Antibody Fv variants against Immunity protein 21

A tryptophan on a helix, surrounded by acidic side chains, marked the site on Immunity protein 21 of a polymorphic toxin system from Micromonosporaceae. The binder was an antibody Fv. All structures were predicted, and every change in binding was computed from those models, not measured.

Target sequence: MRSVQSLGGPLILLPYDAVRSWTGSCGPGGEDEVDEEETEYWRVSELVRDYAEPVDAAGVQALVLANGRAPTAFMADLGLLVQVLAHGGRTPPLDRAREVLPRLEPARVTEWSCGGPGLLFDSARCGRGVHDGDGLPVALPAGRYRVSSGYWLPADDTDSSLALTTVEWLP

Starting design: VH: QVQLQQSGADLVRPGASVKLSCTASGFFFNLPFTHWVKQRPEQGLEWIGRIDPEIGRIKYAPKFQDKATLTADTSSNTAYLQLSSLTSEDTAVYYCGRHGHIESWGQGTTLTVSS VL: DIVMTQSQKLMSTSVGDRVSITCKASQIVDDRVAWYQQKPGQSPKPLIYLAKHRNTGVPDRFTGSGSGTDFTLTINNVQSDDLADYFCLQSSKSPYTFGAGTKLELK

Numbering is sequential along each chain. Binder residues are labelled heavy-chain or light-chain.

The first variant carried heavy-chain G100N in CDR-H3, where the glycine had only grazed target W42. Computed binding went up sharply, and this became the running best. The asparagine hydrogen-bonded to the backbone of target W42 and lay against W42, S45 and E46, while heavy-chain H101 gained a hydrogen bond to target E46. A small amide probably filled empty space beside the helix while satisfying a backbone group.

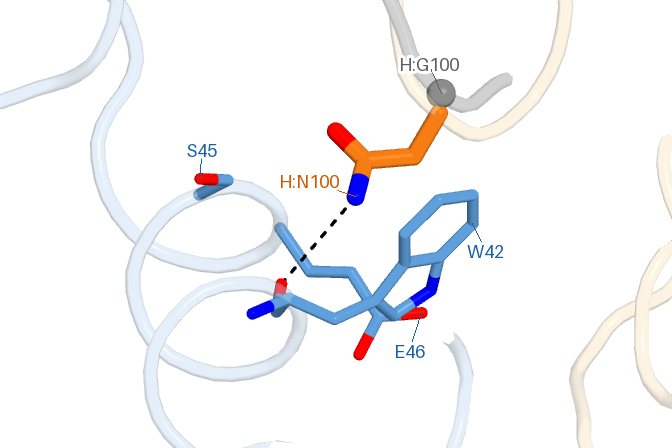
Heavy-chain G100N beside target W42, S45 and E46, with the old residue gray, the new one orange and the target blue. Only one of the repeated predictions is pictured each time, with dashes for its possible hydrogen bonds; the text follows the consensus of the predictions, so the two can differ.

Heavy-chain F28M replaced a CDR-H1 ring that rested on target Y151 and L153. The variant ranked level with the running best and was not kept. Methionine found no lasting contact, suggesting that the ring's packing had contributed little.

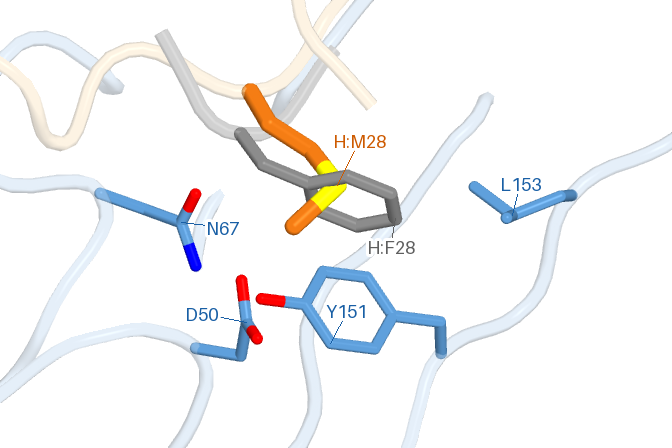
Heavy-chain F28M near target Y151 and L153.

Next came heavy-chain D52N + light-chain L50E. The CDR-H2 aspartate had hydrogen-bonded to target Y41 while lying near E36, and the CDR-L2 leucine had brushed target E46. The modelled interaction got much weaker, and both edits were dropped. The asparagine bonded to target E36 instead of Y41, and the glutamate put a negative charge beside E46. Either the changed partner or the repulsion could have been responsible.

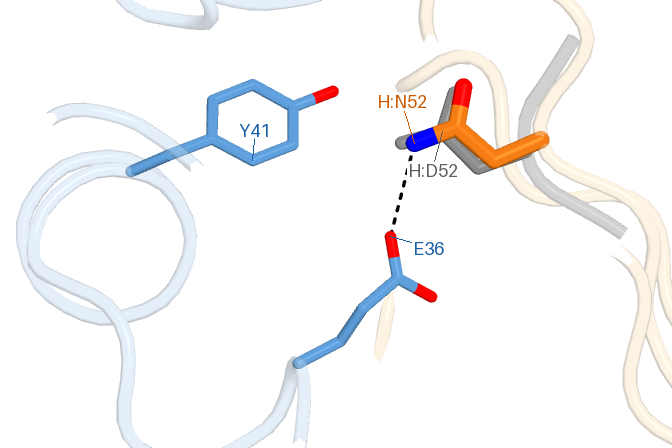
Heavy-chain D52N with target E36 and Y41.

Heavy-chain F28K + light-chain R32N changed the ring on target Y151 and L153, along with a CDR-L1 arginine that bonded to the target's E37 backbone and paired with E46. Computed binding hardly moved, so the running best stood. The lysine formed a salt bridge with target D50 and touched Y151, whereas the asparagine had no stable partner. One salt bridge may have offset the loss of the other.

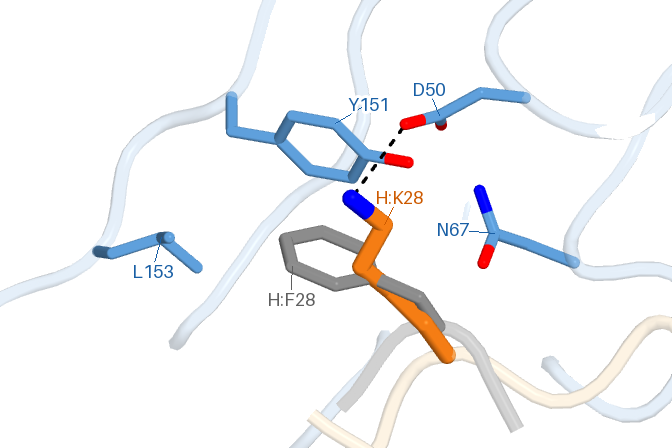
Heavy-chain F28K near target D50, Y151 and L153.

In heavy-chain H99T + N100G, the CDR-H3 histidine being replaced had only skimmed target S45, E46, V48 and R49, while the asparagine had held the W42 backbone. This variant ranked far lower and was discarded. Threonine made no persistent contact, and glycine scarcely reached target W42. Undoing the first edit probably accounted for much of the drop.

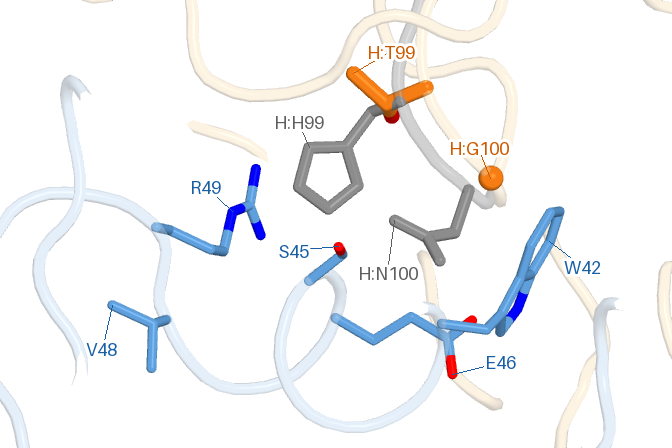
Heavy-chain H99T + N100G with target W42, S45, E46, V48 and R49.

Heavy-chain F33L + light-chain S92G altered a CDR-H1 ring lying against target Y41 and W42 and a CDR-L3 serine at the fringe of target E37. The modelled interaction stayed about as strong, and neither edit was retained. Leucine still met target W42, and glycine lightly touched E37 and E38. A smaller hydrophobic side chain seemed adequate beside the tryptophan.

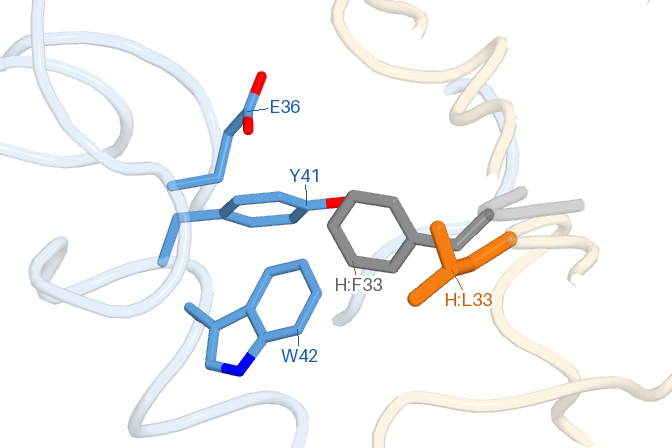
Heavy-chain F33L beside target Y41 and W42.

Heavy-chain H101F + light-chain Y96V replaced a CDR-H3 histidine hydrogen-bonded to target E46 and a CDR-L3 tyrosine that bonded to target E37 and leaned on W42. The ranking was essentially unchanged, as was the running best. Phenylalanine settled against target R49, and valine lost touch with the target. New contacts, including a bond from the light-chain S94 backbone to target E37, may have compensated.

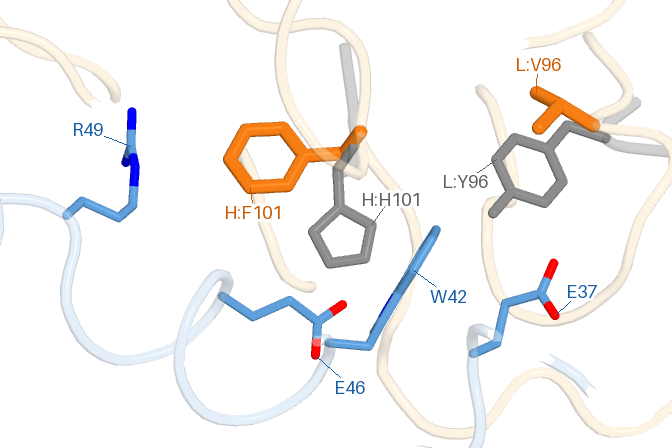
Heavy-chain H101F + light-chain Y96V with target E37, W42, E46 and R49.

Heavy-chain N30T + E54N followed. The CDR-H1 asparagine had bonded to the target's R49 backbone and touched A66. The CDR-H2 glutamate had bonded to the backbone of target G8 and G9, close to the acidic D122. Computed binding went up, making this the running best. Threonine rested on target A66 and N67, and the new asparagine hydrogen-bonded to target Y41, D122 and the L7 backbone. Trading charge repulsion for a hydrogen bond may have helped, but neither edit was tested alone.

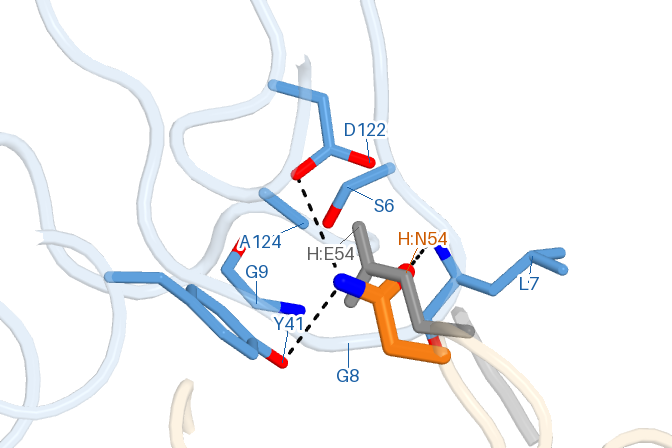
Heavy-chain E54N among target L7, G8, G9, Y41 and D122.

Heavy-chain F27P removed a CDR-H1 ring that contacted target L85, L153 and S161. With computed binding about level, the edit was left behind. Proline still reached both leucines, so an aromatic ring appeared unnecessary there.

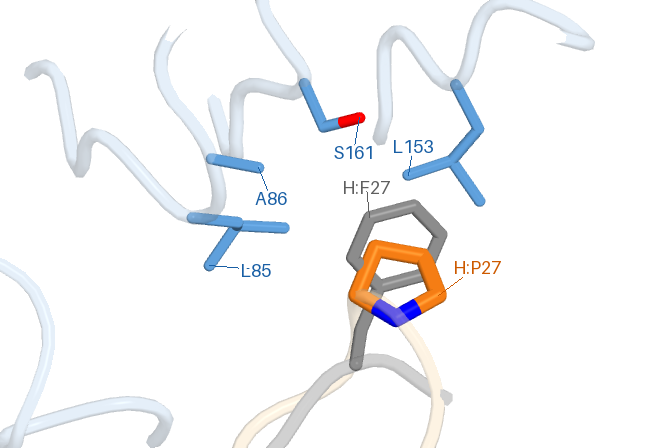
Heavy-chain F27P near target L85, L153 and S161.

Heavy-chain L31F + light-chain R32Y exchanged a CDR-H1 leucine lying on target S45 and the arginine that engaged target E37 and E46. Computed binding fell steeply, and the pair was rejected. Phenylalanine only grazed target G8 and R49, while tyrosine met E46 without a salt bridge. Because an earlier variant had tolerated losing the arginine, poor fit of one or both rings was a plausible cause.

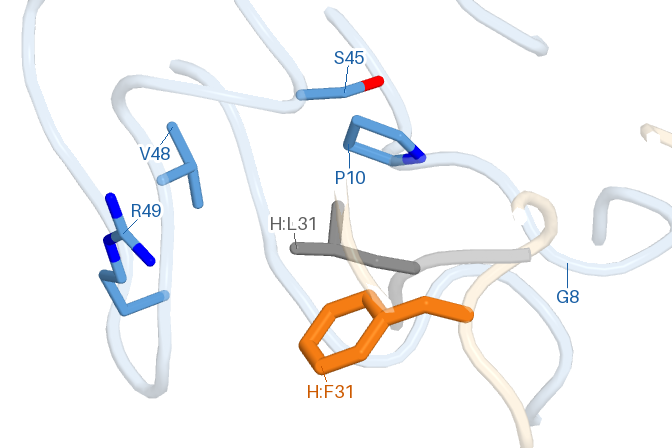
Heavy-chain L31F with target G8, S45 and R49.

Heavy-chain F27L again changed the ring on target L85, L153 and S161. It made no appreciable difference to the modelled interaction and was not adopted. Leucine touched only target L153, which suggested that this patch mattered little.

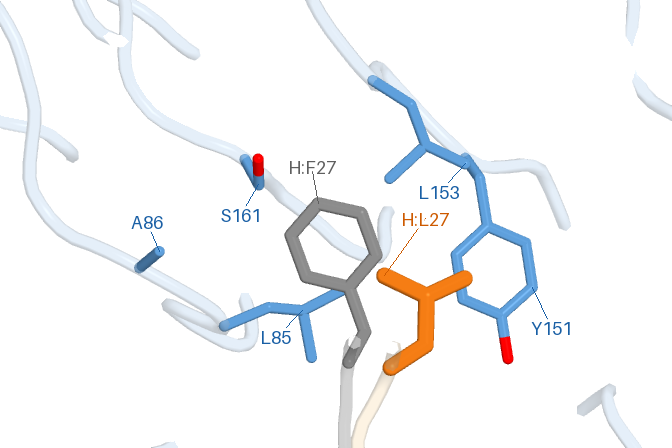
Heavy-chain F27L near target L85, L153 and S161.

Heavy-chain N100R + light-chain Y49L replaced the asparagine on the target's W42 backbone and a framework tyrosine lying against target R49. The variant ranked far below the running best and was set aside. Arginine touched target W42 and E46 and bonded to S45, but the W42 backbone bond was gone, and leucine did not hold on to R49. The long arginine may have suited the space poorly, though losing the tyrosine could also have mattered.

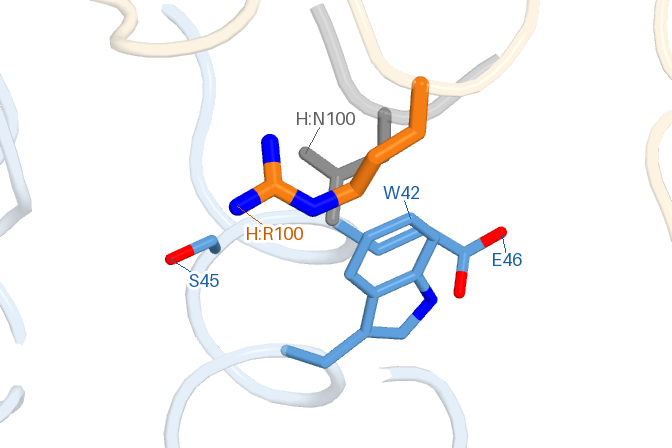
Heavy-chain N100R beside target W42, S45 and E46.

Heavy-chain F28W enlarged a ring that by then only brushed target N67 and R69. Computed binding held steady, and the phenylalanine stayed. Tryptophan reached target L85, apparently for little benefit.

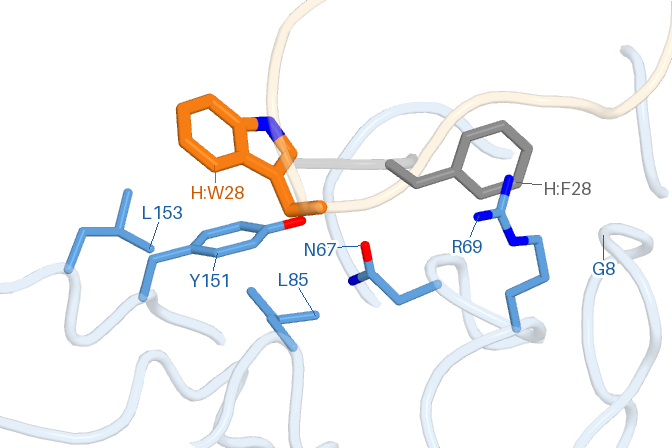
Heavy-chain F28W near target N67, R69 and L85.

Heavy-chain P53T + H99R changed a CDR-H2 proline in glancing contact with target L7 and a histidine that had no steady partner. The modelled interaction got stronger, and both edits entered the running best. Threonine remained just in reach of target L7, while arginine hydrogen-bonded to the backbone of target S45 and V48 despite the nearby positive R49. Heavy-chain L31 also gained contact with target P10, and heavy-chain F33 with target S45. Arginine's reach to backbone carbonyls offered one explanation, but removing the proline could also have eased the loop's fit.

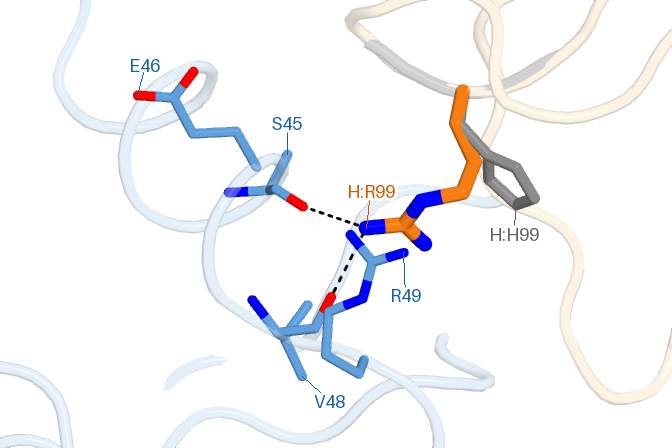
Heavy-chain H99R with target S45, V48 and R49.

Heavy-chain F29S + N54E replaced a CDR-H1 ring on target D50 and Y151 and the asparagine bonded to target Y41, D122 and the L7 to G9 backbone. It ranked about the same and was not carried forward. Serine made no lasting contact, while glutamate kept the backbone bonds but again sat near target D122. That repulsion therefore seemed tolerable, which cautioned against crediting the earlier gain to heavy-chain E54N alone.

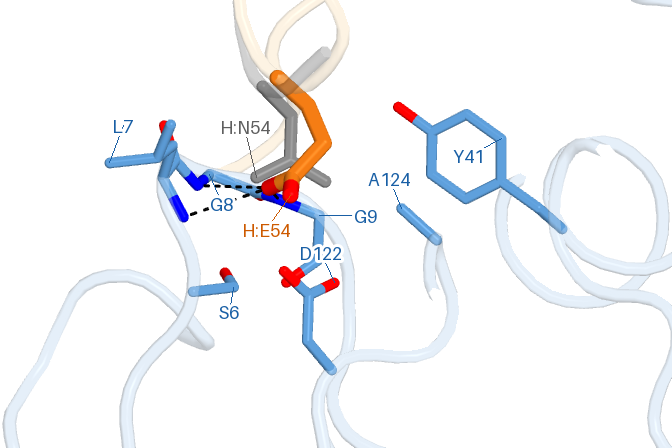
Heavy-chain N54E among target L7, G8, G9, Y41 and D122.

Heavy-chain F27E + F28P removed two rings at target L85, the first of them only loosely in contact. Computed binding was little changed, leaving the running best in place. Glutamate found no partner and proline met target Y151, consistent with a permissive edge of the interface.

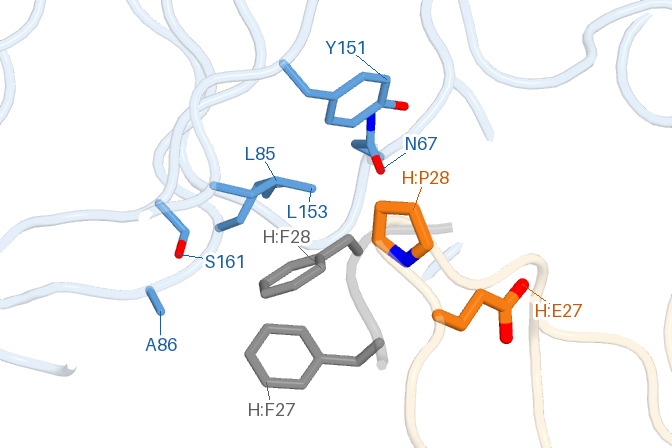
Heavy-chain F27E + F28P near target L85, Y151 and L153.

The best design overall carried heavy-chain N30T + P53T + E54N + H99R + G100N and ranked far higher than the start, with a confidently predicted interface.

Final design: VH: QVQLQQSGADLVRPGASVKLSCTASGFFFTLPFTHWVKQRPEQGLEWIGRIDTNIGRIKYAPKFQDKATLTADTSSNTAYLQLSSLTSEDTAVYYCGRRNHIESWGQGTTLTVSS VL: DIVMTQSQKLMSTSVGDRVSITCKASQIVDDRVAWYQQKPGQSPKPLIYLAKHRNTGVPDRFTGSGSGTDFTLTINNVQSDDLADYFCLQSSKSPYTFGAGTKLELK

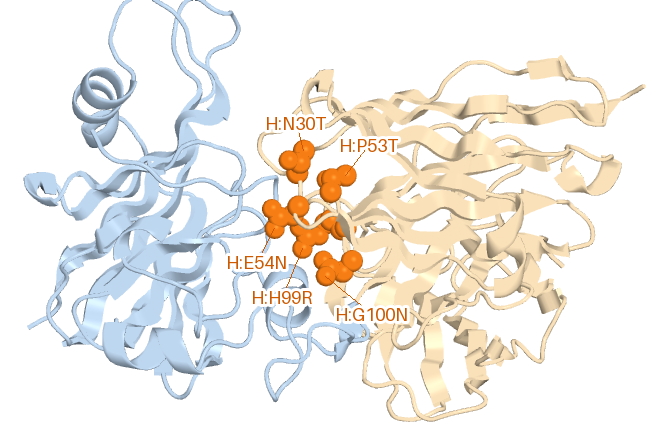
The final complex, with the target pale blue, the binder pale orange and the side chains that differ from the start as orange spheres.

The predictions favored hydrogen bonds from CDR-H3 to the target backbone between W42 and V48. A compact asparagine at heavy-chain 100 was the only gain traced to a single edit. Heavy-chain R99 was favored together with T53, and heavy-chain N54, a polar partner for the target's L7 to G9 loop, together with heavy-chain T30. Around these, hydrophobic heavy-chain F33 covered target Y41 and W42, while heavy-chain R50 and light-chain R32 supplied positive charge for target E36, E37 and E46. Heavy-chain positions 27 and 28 accepted varied side chains without benefit.

The large predicted losses all came from paired edits, so individual blame remained uncertain. The model disfavored variants that replaced heavy-chain N100, put aromatic rings at both heavy-chain 31 and light-chain 32, or gave up heavy-chain D52 while placing an acid beside target E46.